# Fitting a nanobody to a strand and a helix

A protein surface that combines a strand with a helix poses a mixed chemical problem. Backbone groups need hydrogen-bond partners, nonpolar side chains need cover from water, and charges need compatible neighbors. Our target, a GNAT family N-acetyltransferase from Absicoccus, offers such a surface to a nanobody. Every structure and binding outcome here is a computational prediction, and none comes from an assay.

Target sequence: MSLEVRKANVDDFPRVRYFYQYCEKHGDQVHTLEKINDDMLREAVENEKVYLCFQEDNLIGAMILKVEERKAWITHIAIHPAFFGRGILNMMVQYALDHLQANNITNVQLFIPEDNIQQANMFKNLGFKPGTGSWLEYLFEE

Starting nanobody: QVQLQESGGGLVQPGGSLRLSCAASGTSSRIIDAGWYRQAPGKERELVASINSSDILLYAESVEGRFTISRDNVKNTLYLQMNSLKPEDTAMYYCRDYERRSWGQGTQVTVSS

Co-folded model of the target and the binder:
């Protein structure tokens, strides 16, 4: 199987928006604290923060990189459900890590939900280590 | 303990072809998850192609259709077949072993008229 990786551009916005919506319903993602909305995604695409993976003309993977100074976060990573279990997530993340290293980023972080032990082990194999500290939430009633 | 050695670079005309090789040395070294990267002067190092343990191939858009990554598990060697070379492909090419997070020393590819 042969895949292609590139950054998203403004013309990709409708396709990327649809892909994230599809994966939210059917796919595994590395989630963040906030849901993707159109304004957030448009900003990410316009600022070249979105990385795409294609099989021919088919979009099968996407992720968002947020950078501040010398730190970066991998957020909103999604793989098409038909492509699970093939190590494609690892390949996209490794691509991102090497790209960020070349741009003098010294710290790359992501959030893994506590119950997703398989994804945590996958990122450990890529060289991620558990951070220090605890994740704490305050949830308001609706 | 594991050493990566790239070879096969050189000077070639636009439209020409080259085949790069990356050999790992060491008594128990194996290339499994690996890739090729390149760096032109004054530019960041970028992915060219990578391969994983399931033989999924990943290419940068700029080389898709022209370059082919492959792995020979018997020889423990990673290859990059480069066809239809362009001046923009001029760079130092590096192989990368992801499991050990190590780089080779690089081999120069120069595409000039």
């Amino acid at each position: 199987m042969s895949l292609e990786v590139r950054k998203a551009n403004v013309d990709d916005f409708p396709r990327v928006r649809y892909f994230y919506q599809y994966c939210e319903k059917h796919g595994d993602q590395v989630h963040t604290l906030e849901k993707i909305n159109d304004d957030m995604l448009r900003e990410a695409v316009e600022n070249e923060k979105v990385y795409l993976c294609f099989q021919e003309d088919n979009l099968i993977g996407a992720m968002i990189l947020k950078v501040e100074e010398r730190k970066a976060w991998i957020t909103h990573i999604a793989i098409h459900p038909a492509f699970f279990g093939r190590g494609i997530l690892n390949m996209m993340v490794q691509y991102a890590l090497d790209h960020l290293q070349a741009n003098n980023i010294t710290n790359v972080q992501l959030f893994i939900p506590e119950d997703n032990i398989q994804q945590a082990n996958m990122f450990k194999n890529l060289g991620f280590k558990p951070g220090t500290g605890s994740w704490l939430e305050y949830l308001f009633e609706e | 303990q594991v050493q990566l050695q790239e070879s096969g670079g050189g000077l070639v005309q636009p439209g020409g072809s080259l085949r790069l090789s990356c050999a790992a040395s060491g008594t128990s070294s194996r290339i499994i998850d690996a890739g090729w990267y390149r760096q032109a002067p004054g530019k960041e190092r970028e992915l060219v192609a990578s391969i994983n343990s399931s033989d999924i191939l990943l290419y940068a858009e700029s080389v898709e259709g022209r370059f082919t990554i492959s792995r020979d598990n018997v020889k423990n060697t990673l290859y990059l077949q480069m066809n239809s070379l362009k001046p923009e492909d001029t760079a130092m090419y590096y192989c990368r072993d992801y499991e050990r997070r190590s780089w080779g020393q690089g081999t120069q590819v120069t595409v000039s008229s």

Residues are numbered sequentially along each chain, without an antibody numbering scheme. The nanobody's CDR2 region runs beside the target's N-terminal strand, while framework and CDR3 residues face the helix bearing the target's Met91 and Asp98. Each variant is compared with the working design, the best so far.

## The strand edge

We begin with asparagine in place of the binder's Leu58, which rests against the target's Leu3, Glu4, Val5 and Met91. With this swap, the predicted hold on the target loosens greatly, and Leu58 stays. No reliable pose emerges. Asparagine is close to leucine in size, but its polar amide is probably a poor match for this largely nonpolar patch.

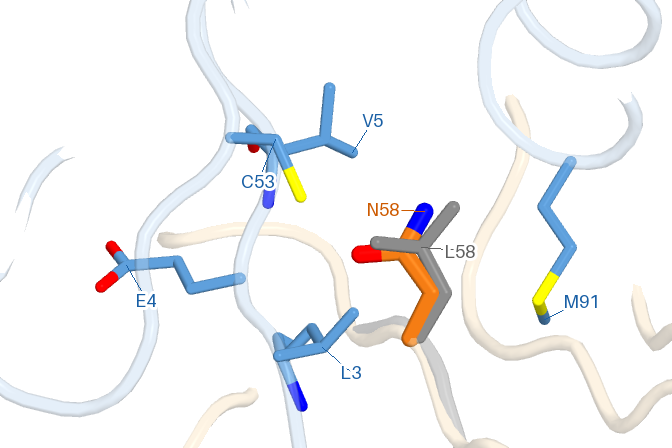
Asparagine (orange) replaces Leu58 (gray), overlaid on the earlier pose near target Leu3, Val5 and Met91 (blue). In every panel, a dashed line is a polar contact in that particular model; the description keeps to bonds found in a majority of the models.

Next comes glutamine in place of the binder's Tyr59, whose backbone hydrogen-bonds to that of the target's Leu3 and Val5. What happens to predicted binding is that it stays about level, so Tyr59 remains. Glutamine preserves the backbone pairing and adds a hydrogen bond to the target's Ser2. The ring appears dispensable, presumably because the main chain does the work.

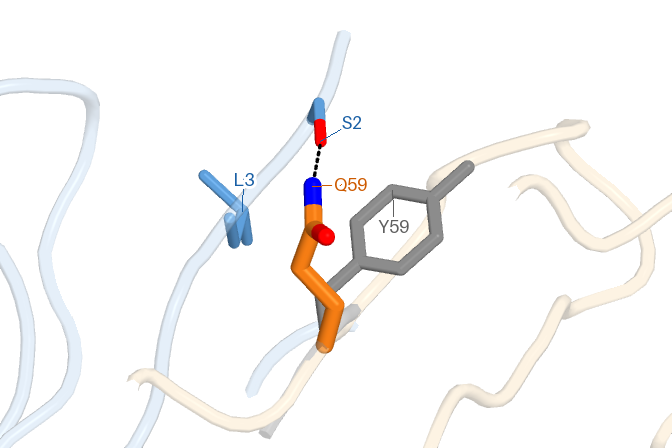
Glutamine replaces Tyr59 beside target Ser2 and Leu3.

## The helix face

One variant combines phenylalanine in place of Ser50, arginine in place of Ser54 and glutamine in place of Arg96. The serines only graze the target's Met91 and Arg86, respectively, while Arg96 forms a salt bridge with its Asp98. These swaps are expected to lower affinity sharply and are dropped. The model finds no dependable pose. Crowding, charge repulsion or the missing salt bridge could each be responsible.

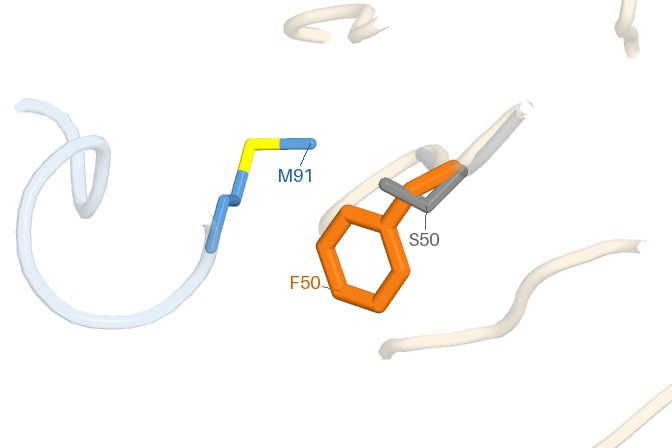
Phenylalanine replaces Ser50, overlaid on the earlier pose near target Met91.

Now consider arginine in place of the binder's Tyr98, which lies against the target's Gln94. Note the prediction: affinity improves greatly, and this becomes the working design. Arginine keeps the Gln94 contact and forms a salt bridge with the target's Asp98, a charge pairing that likely explains the gain. Elsewhere, the binder's Leu58 reaches the target's Tyr95, while its Tyr37 leaves Asp98 and its Asn52 loses a hydrogen bond to the target's Arg86.

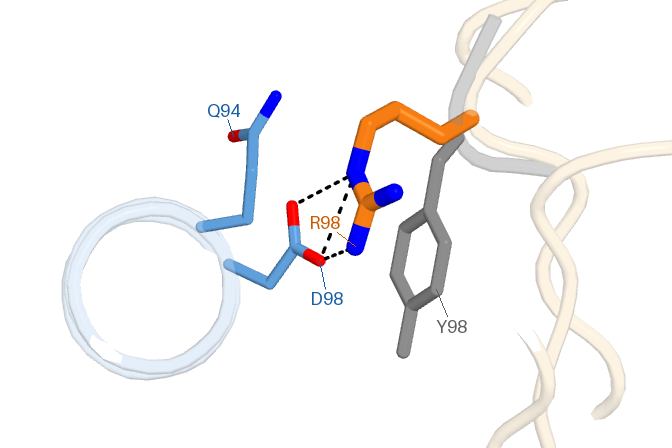
Arginine replaces Tyr98 near target Gln94 and Asp98, with the old binder overlaid on the new pose.

The binder's Asn52 now only brushes the target's Met91. Phenylalanine in its place is expected to improve binding, and we carry it forward. The ring settles against the target's Met91 and Gln94, and the binder's Ile56 also meets Met91. A broad nonpolar face probably covers the methionine better than a small amide can.

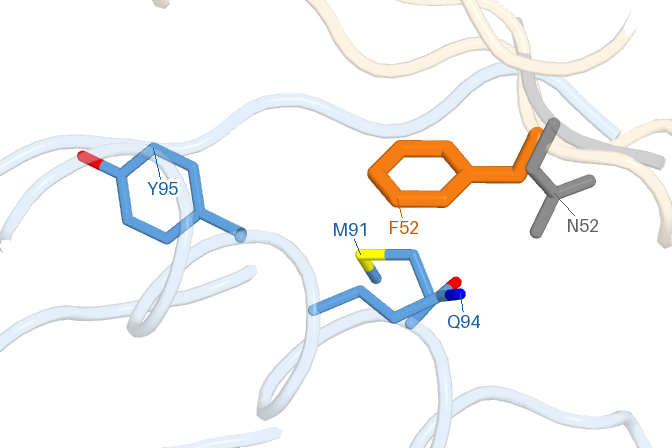
Phenylalanine replaces Asn52 near target Met91, Gln94 and Tyr95.

## Between strand and helix

Take glycine in place of Phe52, tyrosine in place of Leu58 and isoleucine in place of Arg101. Phe52 covers the target's Met91 and Gln94, Leu58 bridges its strand and helix, and Arg101 skims its Leu126. With these swaps, the modelled hold loosens greatly, and the working design stands. No pose is trustworthy. Glycine removes a packing surface and tyrosine may be too bulky, but their effects cannot be separated.

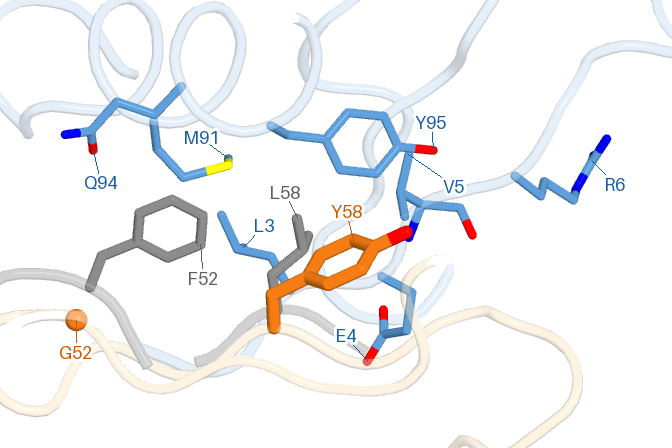
Tyrosine replaces Leu58 and glycine replaces Phe52, overlaid on the earlier pose near target Val5, Met91 and Tyr95.

Another variant has leucine in place of Ile56, serine in place of Leu58 and tyrosine in place of Arg96. Ile56 touches the target's Leu3 and Met91 alongside Leu58, and Arg96 bonds with its Asp98 and Gln101. Predicted binding goes down steeply, so none is kept. The binder has no convincing placement, perhaps because nonpolar packing and a salt bridge are removed together.

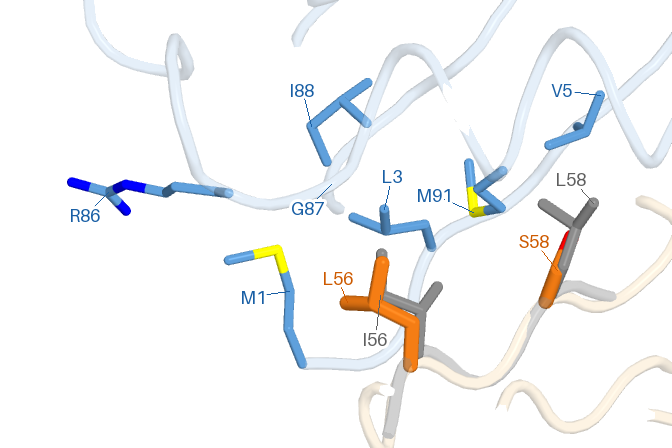
Leucine replaces Ile56 and serine replaces Leu58 near target Leu3, Val5 and Met91.

## The helix and the CDR loops

Here we put arginine in place of Asp33, glycine in place of Asp55 and serine in place of Arg98. Asp33 has no steady partner, Asp55 grazes the target's Met1, and Arg98 engages its Gln94 and Asp98. The combination is expected to raise affinity and becomes the working design. Arg33 takes over the Gln94 contact and the Asp98 salt bridge, while Gly55 and Ser98 make only glancing contact. The positive charge can apparently come from another loop. Shedding acidic residues may also help, though no swap earns individual credit.

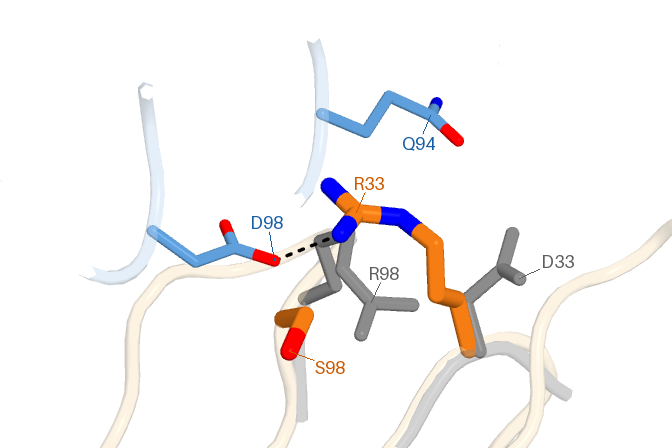
Serine replaces Arg98 and arginine replaces Asp33 near target Gln94 and Asp98.

Then come valine in place of Arg33, valine in place of Ile56 and serine in place of Leu58. Arg33 pairs with the target's Asp98, and the other two cover its Leu3 and Met91. Note the computed result: affinity weakens greatly, and the variant is discarded. Its pose is unresolved. Losing the charge, shrinking the nonpolar side chains, or both could account for this.

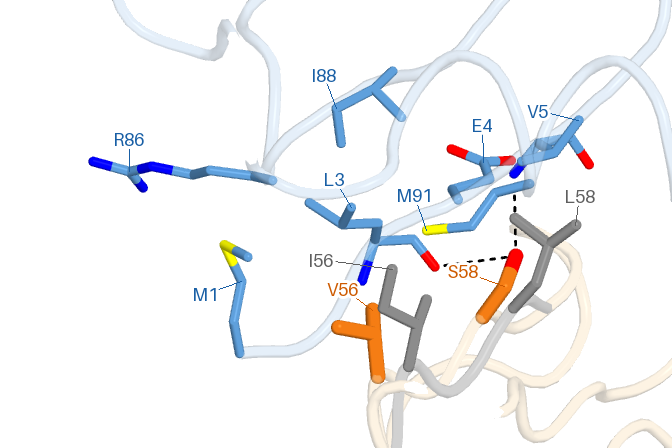
Serine replaces Leu58 and valine replaces Ile56 near target Leu3, Val5 and Met91.

## The target's N-terminus

The binder's Leu57 pairs through its backbone with the target's Met1 and Leu3. Isoleucine in its place is expected to leave binding about as is, and leucine stays. The same hydrogen bonds form, probably because they depend little on side-chain branching.

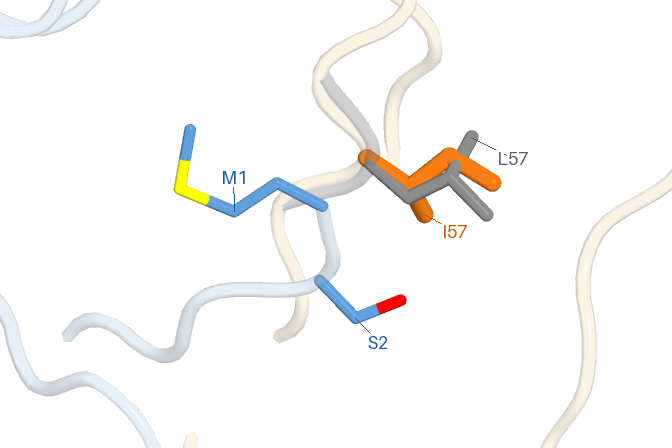
Isoleucine replaces Leu57 beside target Met1 and Ser2.

Next is aspartate in place of the binder's Ile56, which contacts the target's Leu3 and Met91. With this swap, the predicted hold is essentially unchanged, so Ile56 is retained. Aspartate gives up Leu3, still touches Met91, and hydrogen-bonds to the target's Met1 backbone. The new bond may offset lost packing, including that between the binder's Leu58 and Met91.

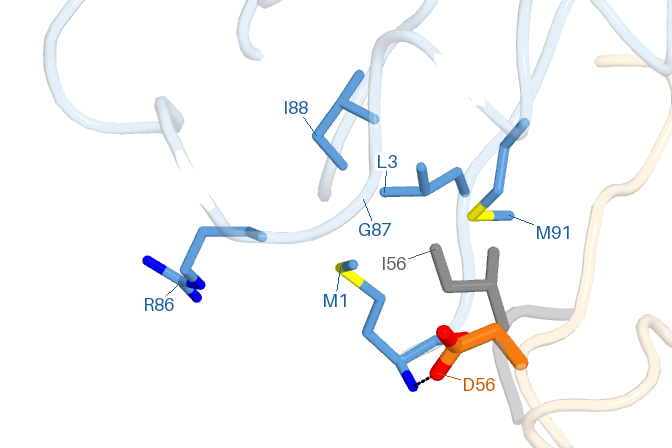
Aspartate replaces Ile56 near target Met1, Leu3 and Met91.

We return to the binder's Tyr59, backbone-paired with the target's Leu3 and Val5, and put glutamate in its place. Computed binding goes down, and the swap is rejected. The pairing survives, but the new carboxylate sits near the target's Glu4. Since neutral glutamine is tolerated in the earlier variant, repulsion is the likely cause.

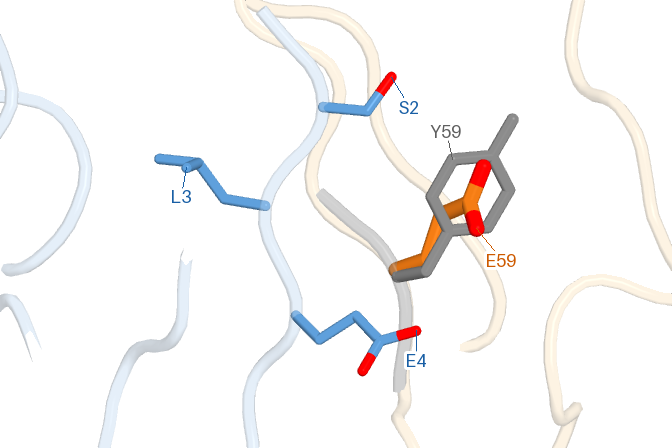
Glutamate replaces Tyr59 beside target Ser2, Leu3 and Glu4.

## The rim and center of the site

The binder's Ser28, Ser54 and Arg101 have no steady target contacts at this point. Asparagine in place of each is expected to leave affinity roughly intact, and the working design stands. Asn28 stays clear, Asn54 brushes the target's Arg86 and Gly87, and Asn101 leans on its Gln101. Such peripheral contacts seem to add little.

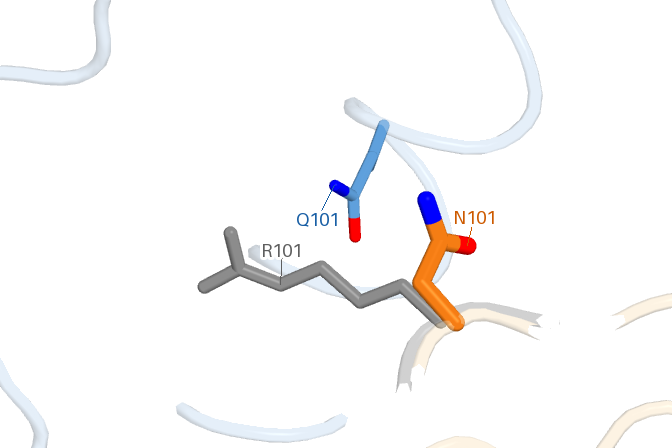
Asparagine replaces Arg101 near target Gln101.

Now take serine alone in place of the binder's Leu58, which touches the target's Leu3, Glu4, Val5, Met91 and Tyr95. Note the prediction: affinity weakens greatly, so leucine remains. No credible pose is found, and small, polar serine probably leaves the patch uncovered. This swap could by itself explain the losses in both earlier combinations containing it, so those say little about their other swaps.

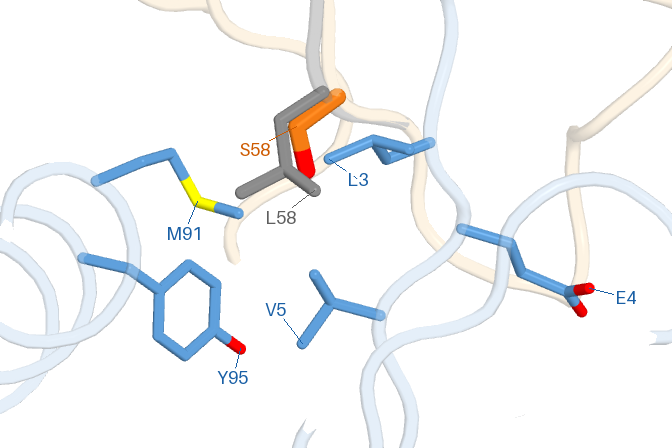
Serine replaces Leu58 near target Leu3, Val5, Met91 and Tyr95.

The binder's Ser98 just reaches the target's Asp98. Asparagine in its place is expected to leave binding much as is, and serine is kept. Asparagine packs against Asp98 while the binder's Arg96 loses some contact there. With arginines already pairing that charge, a neutral amide may have little to offer.

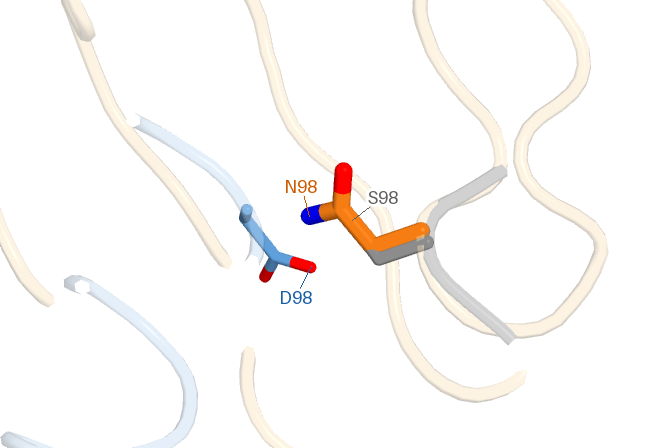
Asparagine replaces Ser98 beside target Asp98.

Consider lysine in place of the binder's Leu58, nestled among the target's Leu3, Val5, Met91 and Tyr95 and touching Glu4. With this swap, the predicted hold loosens greatly, and it is not adopted. The model cannot place the binder reliably. Despite the nearby glutamate, burying a charge among nonpolar groups is probably too costly.

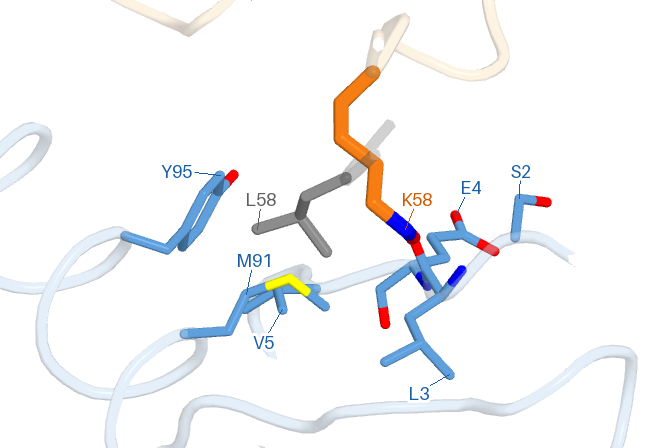
Lysine replaces Leu58, overlaid on the earlier pose near target Glu4, Val5, Met91 and Tyr95.

## What the target wants

The best design carries arginine in place of Asp33, phenylalanine in place of Asn52, glycine in place of Asp55 and serine in place of Tyr98. It is predicted to bind far better than the starting nanobody, with a confidently modelled interface.

Final nanobody: QVQLQESGGGLVQPGGSLRLSCAASGTSSRIIRAGWYRQAPGKERELVASIFSSGILLYAESVEGRFTISRDNVKNTLYLQMNSLKPEDTAMYYCRDSERRSWGQGTQVTVSS

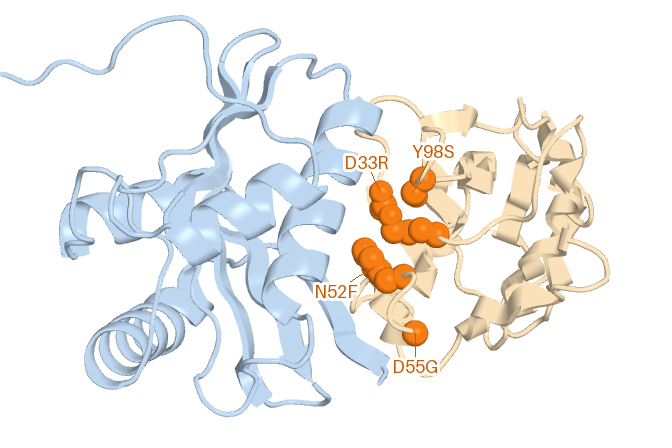
The final complex shows the target in pale blue, the binder in pale orange and the changed side chains as orange spheres.

The predictions favor leucine at binder position 58, joining the target's Leu3 and Val5 to its Met91 and Tyr95, with phenylalanine at 52 adding cover over Met91. They also favor positive charge facing the target's Asp98, supplied here by the binder's Arg33 and Arg96, although Arg96 is never tested alone.

Along the strand, binder positions 57, 59 and 61 provide backbone hydrogen bonds, and Glu61 also pairs with the target's Arg6. Positions 56, 57 and 59 allow some side-chain variety, as does the rim. The predictions argue against negative charge at binder position 59, beside the target's Glu4, and most strongly against a polar or charged side chain at 58.